# Fitting an antibody to an arginine-rich helix-turn-helix surface

An arginine on one of the target's helices sat at the heart of this binding site, met by a tryptophan, an isoleucine and a glutamate from the antibody. Arginine invites such mixed company because its hydrocarbon stem can rest against nonpolar groups, while its charged tip forms salt bridges and hydrogen bonds.

The target was a helix-turn-helix domain-containing protein from Lactobacillaceae, and the binder was an antibody Fv. All structures here were predicted, and every change in binding was computed from them rather than measured.

Target sequence: MSDDTVKMQKAIGERIKYMRQRVKLSQEGLADKIGVNRAVMSRIENGTRPVRDIELSSLADVFEVTTDYLLGRKTDLGSVPVAAHIDGNLDDLTDEERQEINDYIEFKKAQYKKRHEKD

Starting design: VH: QVQLVQSGAEVKKPGASVKVSCKASGYTFTDYVINWVRQATGQGLEWMGWMIAGDGDTGYAQKFQGRVTMTRNTSISTAYMELSSLRSEDTAVYYCARENQSDDDDDDYYMDVWGQGTTVTVSS VL: QSVLTQPPSVSAAPGQKVTISCSGSSSNIGSRKVYWYQQLPGTAPKLLIYSNNKRPSGIPDRFSGSKSGTSATLGITGLQTGDEADYYCGTYEDSPTGAAVFGGGTKLTVL

Structure prediction before any mutation:
Amino acid sequence: MSDDTVKMQKAIGERIKYMRQRVKLSQEGLADKIGVNRAVMSRIENGTRPVRDIELSSLADVFEVTTDYLLGRKTDLGSVPVAAHIDGNLDDLTDEERQEINDYIEFKKAQYKKRHEKD
Amino acid sequence: QVQLVQSGAEVKKPGASVKVSCKASGYTFTDYVINWVRQATGQGLEWMGWMIAGDGDTGYAQKFQGRVTMTRNTSISTAYMELSSLRSEDTAVYYCARENQSDDDDDDYYMDVWGQGTTVTVSS
Amino acid sequence: QSVLTQPPSVSAAPGQKVTISCSGSSSNIGSRKVYWYQQLPGTAPKLLIYSNNKRPSGIPDRFSGSKSGTSATLGITGLQTGDEADYYCGTYEDSPTGAAVFGGGTKLTVL
Repeated sequence: MSDDTVKMQKAIGERIKYMRQRVKLSQEGLADKIGVNRAVMSRIENGTRPVRDIELSSLADVFEVTTDYLLGRKTDLGSVPVAAHIDGNLDDLTDEERQEINDYIEFKKAQYKKRHEKD
Repeated sequence: QVQLVQSGAEVKKPGASVKVSCKASGYTFTDYVINWVRQATGQGLEWMGWMIAGDGDTGYAQKFQGRVTMTRNTSISTAYMELSSLRSEDTAVYYCARENQSDDDDDDYYMDVWGQGTTVTVSS
Repeated sequence: QSVLTQPPSVSAAPGQKVTISCSGSSSNIGSRKVYWYQQLPGTAPKLLIYSNNKRPSGIPDRFSGSKSGTSATLGITGLQTGDEADYYCGTYEDSPTGAAVFGGGTKLTVL
């Protein structure tokens, strides 16, 4: 397994763990919702067992985001509607604060796309 | 009482295979990971791989990839490790160990319960 | 080859204190929790310390663990002849398989 593949598995797992913590689920709680046991969930999160396509789809449903978001892909909706709703000047922020806002925007775009997939 | 009980000692010739069993009791077998670790006489511990008892998935150390197979039978709460193409340097005590995790949010895995060990001797 | 380095042996008199070091790297001890195993002669390893410094039920508090940077230390106070054993540090290493890695072991002799 290449170094790039290992980094991707770990990044996906870290994003899944972040989302689980955000929705305040235990590993066992999330595992139950997607039909795996806790040990599998733990290994998915630490990147030592690749998430399977069916599991990824179930996780995206539980988290109410797109599978592309969990995979680390940028949402293709663009940022114009979210940027139009941001009040104030972003130039005053540190680089770290700016990154946090961009991460939140990408998350909200992924939620929006997920909610409108039926269209 | 959490316990892992392994099969008895084995004597094998080079080129043969060995299959060691590890019967679990006192806990829900399918909730945990089983690791296999071996130790040659006078040597340190050598990790061989893990097997997720709940779904049968495995991760093997690169050294053993292609020679080791780890399986289980969930109806009798038993894990198995099979090592093929045996050589004299495979002579060792083989342990199964239950993996635990202290916190969902930490990469904090450790082997909290060990089997008694199974001596495998490979000689011509 | 072991990525975790331990001294091959240590010794001390009954009642004394001993420490056993375990050196690793940023990819293992530096980013992961450390555990310690005791192996008495002729027996299976037994969990002694987990999560760097926590003792499982039944392990007396004269056994202690610590971690700093890329190194970990097992401390044993009030040495008893029954403490003669091999001691292994271990941790989890980033790899495609999530490998457990061990130190080479330290033989403790109580003189």

HC and LC mark the antibody's heavy and light chains, each numbered sequentially rather than by an antibody scheme. Each variant was compared with the incumbent, the best design up to that point.

At the start, HC Trp50, Ile52 and Glu99 surrounded that central arginine, target Arg43. Aspartates in CDR-H2 paired with target Arg49 and Arg52, while the acidic CDR-H3 reached across helical residues including target Arg20, Gln27, Ser42 and Asn46. CDR-L3 lay against target Met1, Val6 and Lys10.

## 1. HC Ile52→Phe and LC Asp94→Asn

This pair was predicted to be a setback. HC Ile52 had rested against target Val40 and Arg43, and LC Asp94 had formed a salt bridge with target Lys10. Phenylalanine may have fitted the isoleucine's space poorly, and asparagine lacks the charge for a salt bridge. The variant could not be placed reliably on the target, so neither explanation could be checked.

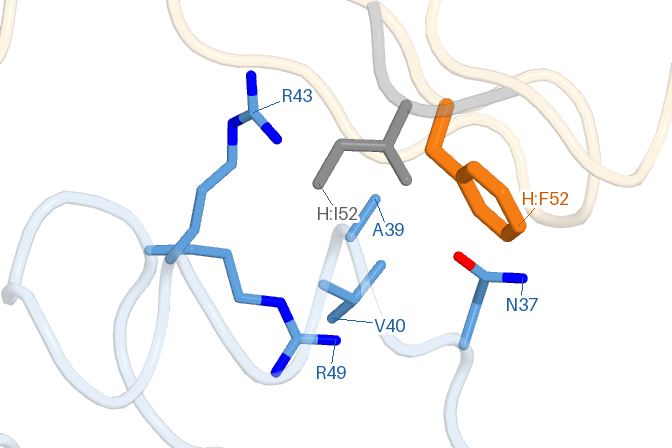
HC Ile52→Phe near target Val40, Arg43 and Arg49, with the old side chain in gray, the new one in orange and target residues in blue. Here and below, any dashes link polar atoms that lie close in one sampled model; the discussion ignores those that don't recur across predictions.

## 2. HC Glu99→Val and HC Asp105→Leu

With these mutations present, the binder's predicted hold loosened greatly. HC Glu99 had paired with target Arg43, while HC Asp105 had paired with target Arg20 and hydrogen-bonded to target Gln21. No trustworthy pose emerged. Replacing both acids with hydrocarbon plausibly deprived the arginines of polar partners, although the cost could not be divided between them.

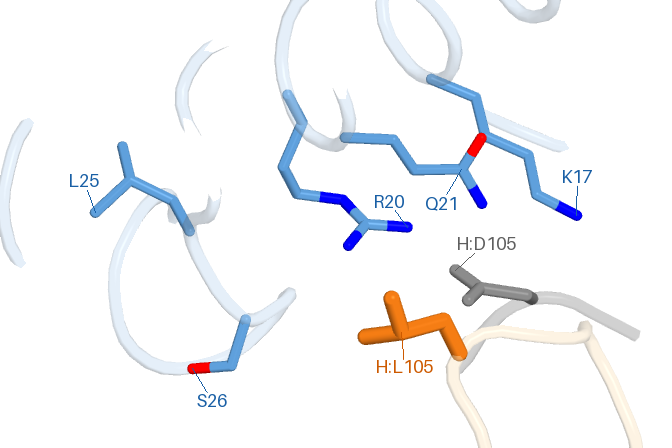
HC Asp105→Leu beside target Lys17, Arg20 and Gln21.

## 3. HC Trp50→Gln and LC Asp94→Pro

Predicted affinity came back essentially flat for this pair. HC Gln50 hydrogen-bonded to target Arg43, where tryptophan had packed against it, and LC Pro94 kept no steady contact in place of the salt bridge to target Lys10. Contacts elsewhere with target Val40, Arg38 and the Ser42 backbone also disappeared. Either the new hydrogen bond offset the losses or those contacts had contributed little. The starting design remained the incumbent.

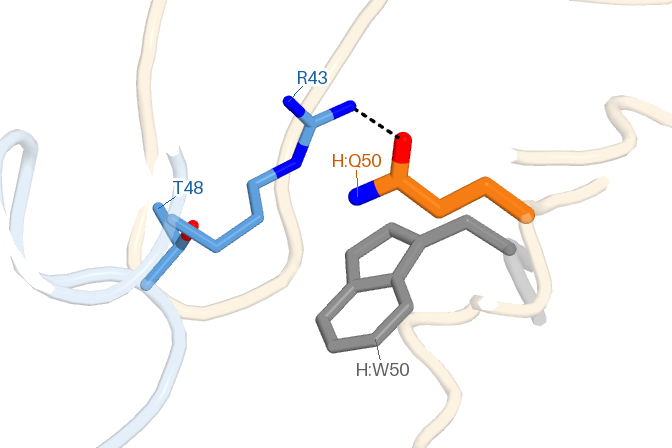
HC Trp50→Gln beside target Arg43 and Thr48.

## 4. HC Gln101→Tyr and HC Tyr109→Phe

In the model, these mutations appeared to impair binding. HC Gln101 had hydrogen-bonded to target Arg38 and Ser42, and HC Tyr109 to target Ser42 and Asn46. The new rings only packed, HC Tyr101 against target Arg38 and HC Phe109 against target Arg43 and Asn46. HC Asp104 also let go of target Gln27, although LC Arg32 gained a hydrogen bond to the backbone of target Asn46. On this polar helix face, packing seemed a poor substitute for hydrogen bonding.

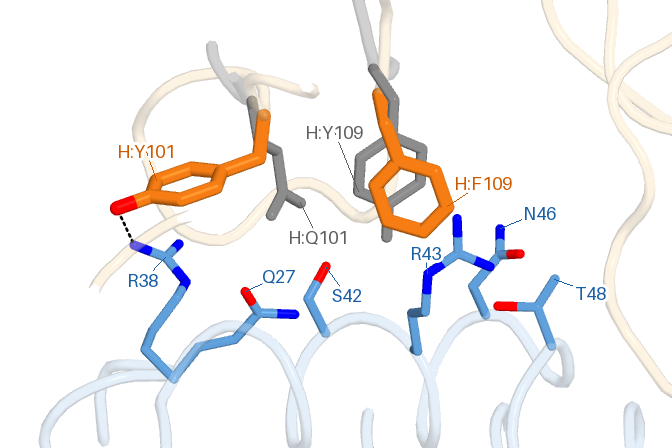
HC Gln101→Tyr and HC Tyr109→Phe among target Arg38, Ser42, Arg43 and Asn46.

## 5. HC Tyr109→Ser and LC Ser95→Asn

Computationally, this variant bound far less favorably than the incumbent. Serine kept a hydroxyl at HC 109, but was probably too short to reach target Ser42 and Asn46 as tyrosine had. LC Ser95 had only grazed target Thr48. That made the tyrosine the likelier loss, though no dependable pose was available to confirm it.

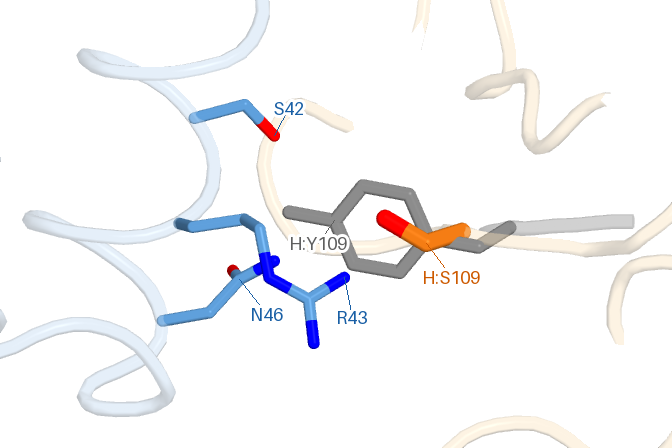
HC Tyr109→Ser with target Ser42, Arg43 and Asn46.

## 6. HC Ile52→Arg and LC Tyr92→Asn

Set against the incumbent, this variant was predicted to bind much more weakly. Its placement was uncertain, but arginine at HC 52 would have brought a positive charge to where isoleucine had lain against target Val40 and the already positive Arg43. LC Tyr92 had made only glancing contact with target Arg43, though its ring may have supported the antibody's own loops.

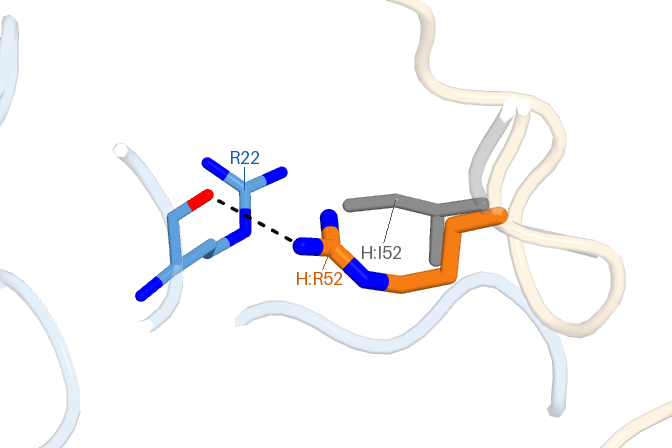
HC Ile52→Arg with target Arg22, the old binder superimposed on the new pose.

## 7. HC Asp104→Ser and LC Asp94→Gln

By the prediction, this pair was likely a wash. HC Ser104 exchanged the aspartate's contacts with target Gln27 for a backbone hydrogen bond to target Arg38, and HC Ser102 gained a similar bond, while HC Gln101 and Tyr109 lost some contacts. LC Gln94 merely brushed target Lys10. As in variant 3, that salt bridge vanished without a net penalty, which suggested it was dispensable. Neither mutation was kept.

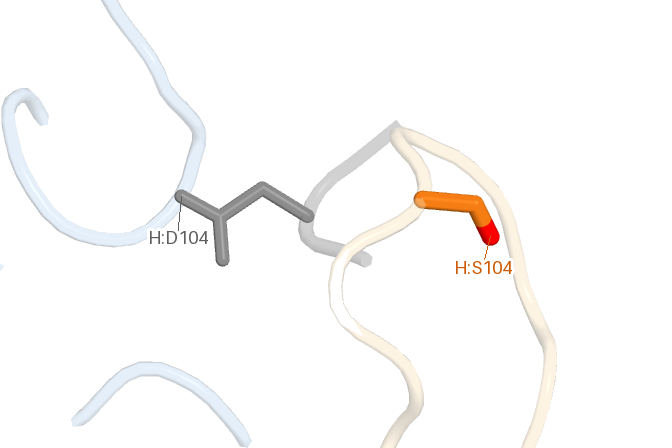
HC Asp104→Ser, with the old binder overlaid on the new pose and no target residue near enough to draw.

## 8. HC Ile52→Lys and HC Asp104→Glu

Once these mutations were in place, the modelled grip on the target slackened sharply. Lysine put a positive charge at the position that had packed against target Val40 and Arg43. Glutamate preserved the charge at HC 104 but lengthened the side chain that had lain against target Gln27. Without a reliable pose, the lysine was the stronger suspect on chemical grounds only.

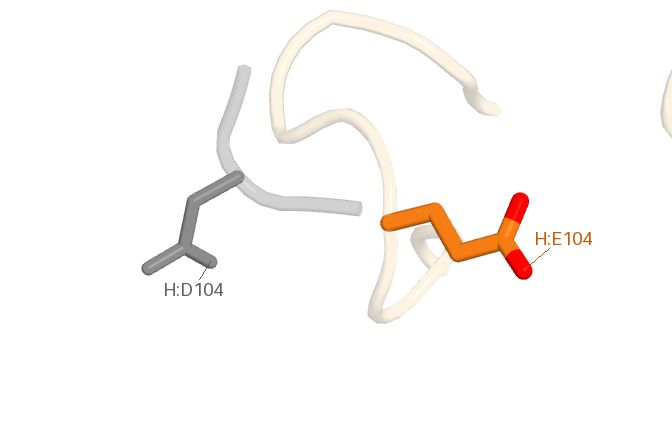
HC Asp104→Glu, with the old binder laid over the new pose and no target residue within drawing range.

## 9. HC Ile52→Asn and HC Tyr109→Phe

Predicted affinity went steeply down for this pair. Asparagine is close to isoleucine in size but polar, so it probably suited target Val40 poorly. Phenylalanine lacked the hydroxyl with which HC Tyr109 could bond to target Ser42 and Asn46. The new contacts could not be established, and both mutations may have contributed.

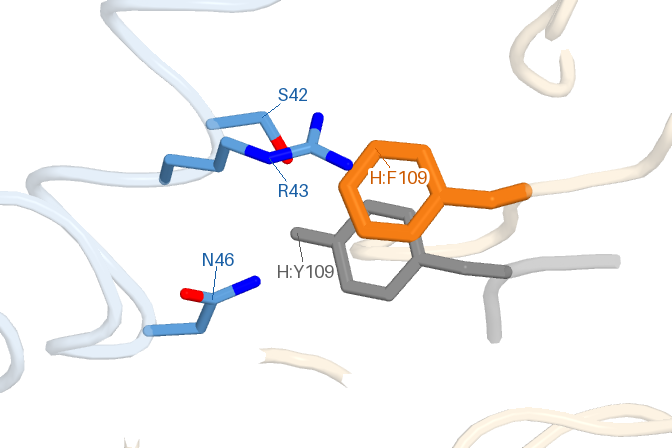
HC Tyr109→Phe with target Ser42, Arg43 and Asn46.

## 10. HC Glu99→Tyr and LC Asp94→Leu

These mutations appeared to impair predicted binding severely. They removed the acidic partners of target Arg43 and Lys10, and no convincing pose remained. Because changes at LC 94 had been tolerated in variants 3 and 7, suspicion fell on HC Tyr99, whose ring may have been too bulky for the space beside target Arg43.

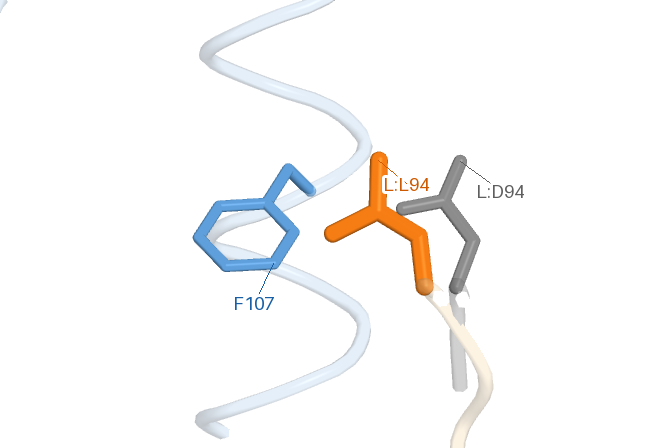
LC Asp94→Leu with target Phe107, the old binder superimposed on the new pose.

## 11. HC Gln101→Ser and LC Asp94→Tyr

In the calculation, the binder carrying this pair compared unfavorably with the incumbent. Serine probably lacked the reach that had let HC Gln101 bond to both target Arg38 and Ser42, while tyrosine replaced the acid facing target Lys10 with a large neutral ring. The pose was too uncertain to show which mattered more.

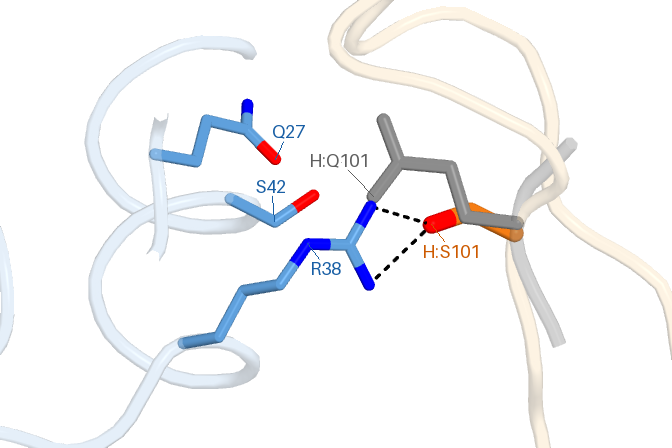
HC Gln101→Ser near target Gln27, Arg38 and Ser42.

## 12. HC Trp50→Leu and HC Tyr109→Ser

Between this variant and the incumbent, the variant was the weaker predicted binder. It gave up the ring that had lain against target Arg43 and the one that had carried a hydroxyl to target Ser42 and Asn46. No secure pose was found. Variant 3 had managed without the tryptophan, so losing HC Tyr109 seemed the more probable cause.

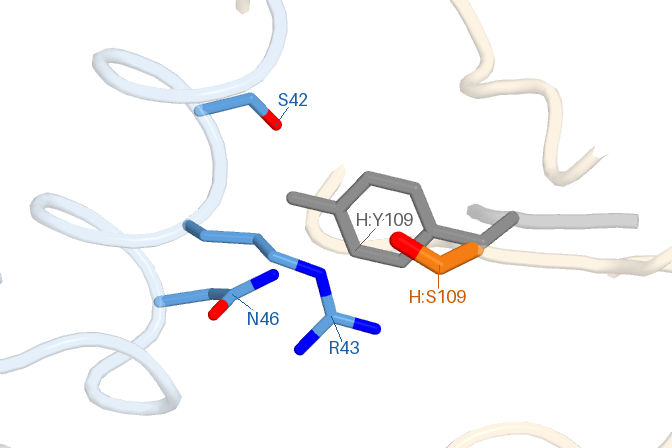
HC Tyr109→Ser beside target Ser42, Arg43 and Asn46.

## 13. HC Thr30→Met and HC Ile52→Glu

This pair was predicted to be a major setback. HC Thr30 had bonded to target Asn37 through its backbone, which methionine could in principle also do. Glutamate might seem suited to an arginine-rich site, but HC 52 also faced the nonpolar target Val40, where burying either charge would be costly. This remained an inference, since the variant had no well-defined pose.

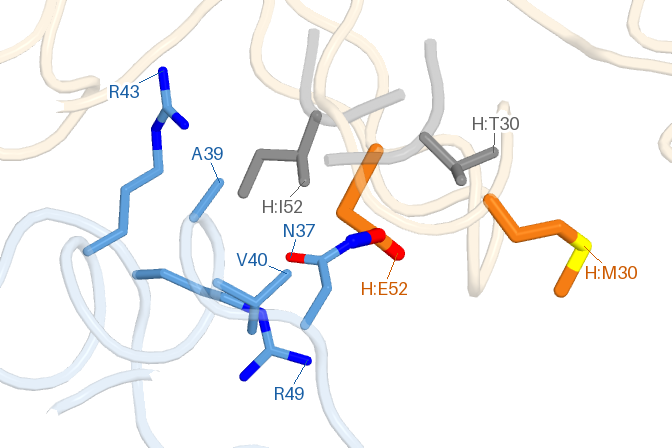
HC Thr30→Met and HC Ile52→Glu near target Asn37, Val40, Arg43 and Arg49.

## 14. HC Gly54→Phe and LC Thr97→Val

With these mutations present, the binder's predicted hold tightened. HC Gly54 had scarcely reached target Asn37, whereas phenylalanine lay against target Val36, Asn37 and Val40. Nearby, HC Asp55 gained a salt bridge to target Arg52 and HC Asp57 settled against target Arg49, although HC Gln101 and Tyr109 shed some contacts.

LC Val97, like the threonine before it, only skimmed target Thr48. The gain therefore probably came from the new ring extending the nonpolar patch around HC Ile52, though neither mutation was tested alone. Both were carried forward in the new incumbent.

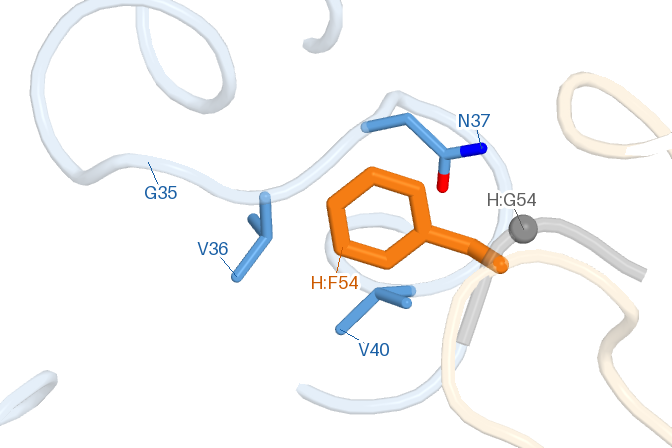
HC Gly54→Phe with target Gly35, Val36, Asn37 and Val40.

## 15. HC Asp31→Gly and HC Asp104→Ser

Computed affinity dropped far below the incumbent's. HC Asp31 had only lightly touched target Asn37 and Ala39. HC Asp104, in this incumbent, had contacted target Ser26 and Gln27 and formed a salt bridge with target Arg38. The same serine had been tolerated in variant 7, so the aspartate may have become more important since, or glycine may have made CDR-H1 too flexible. With no credible pose, the contacts could not settle the question.

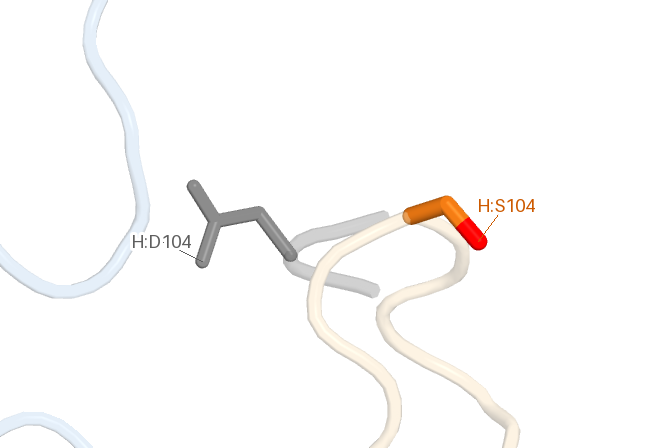
HC Asp104→Ser, with the old binder aligned on the new pose and no target residue close enough to appear.

## 16. HC Glu99→Gln and HC Asp107→Tyr

In the model, this pair appeared to improve binding. HC Gln99 replaced the salt bridge to target Arg43 with a hydrogen bond, and the backbone of LC Val97 also bonded to that arginine. HC Asp107 had packed only against target Asn46, whereas tyrosine spread across target Lys17, Glu45 and Asn46 and hydrogen-bonded to the glutamate.

The broader contact, and the removal of an acid near target Glu45, offered a plausible explanation, but the two mutations were not separated. Both were kept.

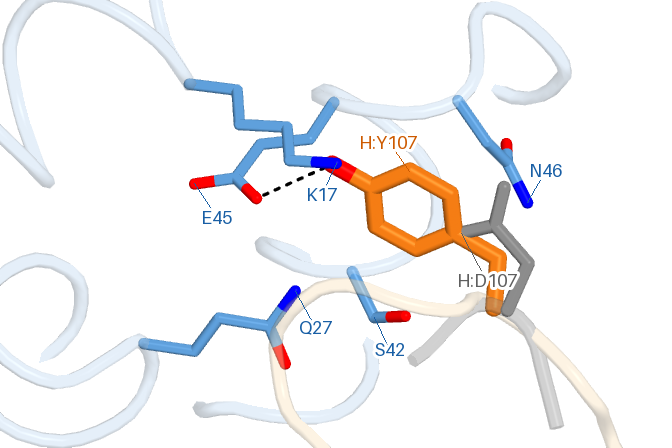
HC Asp107→Tyr among target Lys17, Glu45 and Asn46.

## The resulting design

Variant 16 was the best overall, carrying HC Gly54→Phe, HC Glu99→Gln, HC Asp107→Tyr and LC Thr97→Val. It was predicted to bind far better than the starting design, with moderate confidence in the modelled interface.

Final design: VH: QVQLVQSGAEVKKPGASVKVSCKASGYTFTDYVINWVRQATGQGLEWMGWMIAFDGDTGYAQKFQGRVTMTRNTSISTAYMELSSLRSEDTAVYYCARQNQSDDDDYDYYMDVWGQGTTVTVSS VL: QSVLTQPPSVSAAPGQKVTISCSGSSSNIGSRKVYWYQQLPGTAPKLLIYSNNKRPSGIPDRFSGSKSGTSATLGITGLQTGDEADYYCGTYEDSPVGAAVFGGGTKLTVL

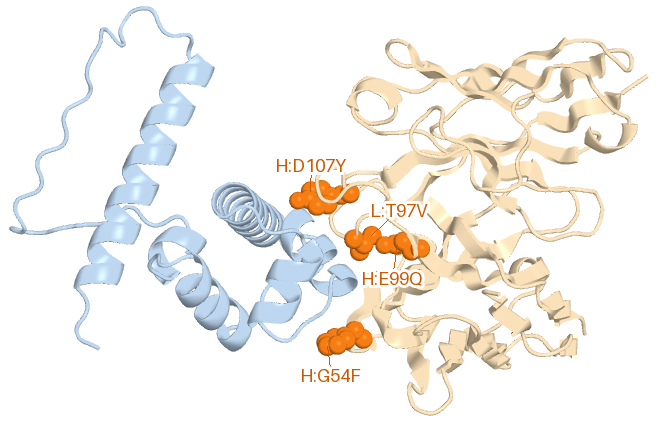
The whole final complex, with the target in pale blue, the binder in pale orange and side chains that differ from the start as orange spheres.

## What this target wanted from a binder

The predictions favored nonpolar contact around target Val40, supplied by isoleucine at HC 52 and phenylalanine at HC 54. Along the polar helix face from target Arg38 to Asn46, they favored side chains combining reach with hydrogen bonding: glutamine at HC 101 and tyrosine at HC 107 and 109. Target Arg43 accepted glutamate or glutamine at HC 99, so a flexible polar partner seemed to matter more than charge.

Aspartates completed the best interface, with HC 55 and 57 facing target Arg49 and Arg52, HC 104 facing target Arg20 and Arg38, and HC 105 facing target Arg20. The CDR-H2 pair was never varied, and the salt bridge from LC 94 looked optional.

The predictions argued against charged, polar or aromatic replacements at HC 52, valine or tyrosine at HC 99, leucine at HC 105, and removing either the ring or the hydroxyl at HC 109. Each warning rested on paired mutations. Despite the site's many arginines, the favored design carried fewer acids than the start, keeping most of those that met a positive partner and adding rings where small residues had left target surface uncovered.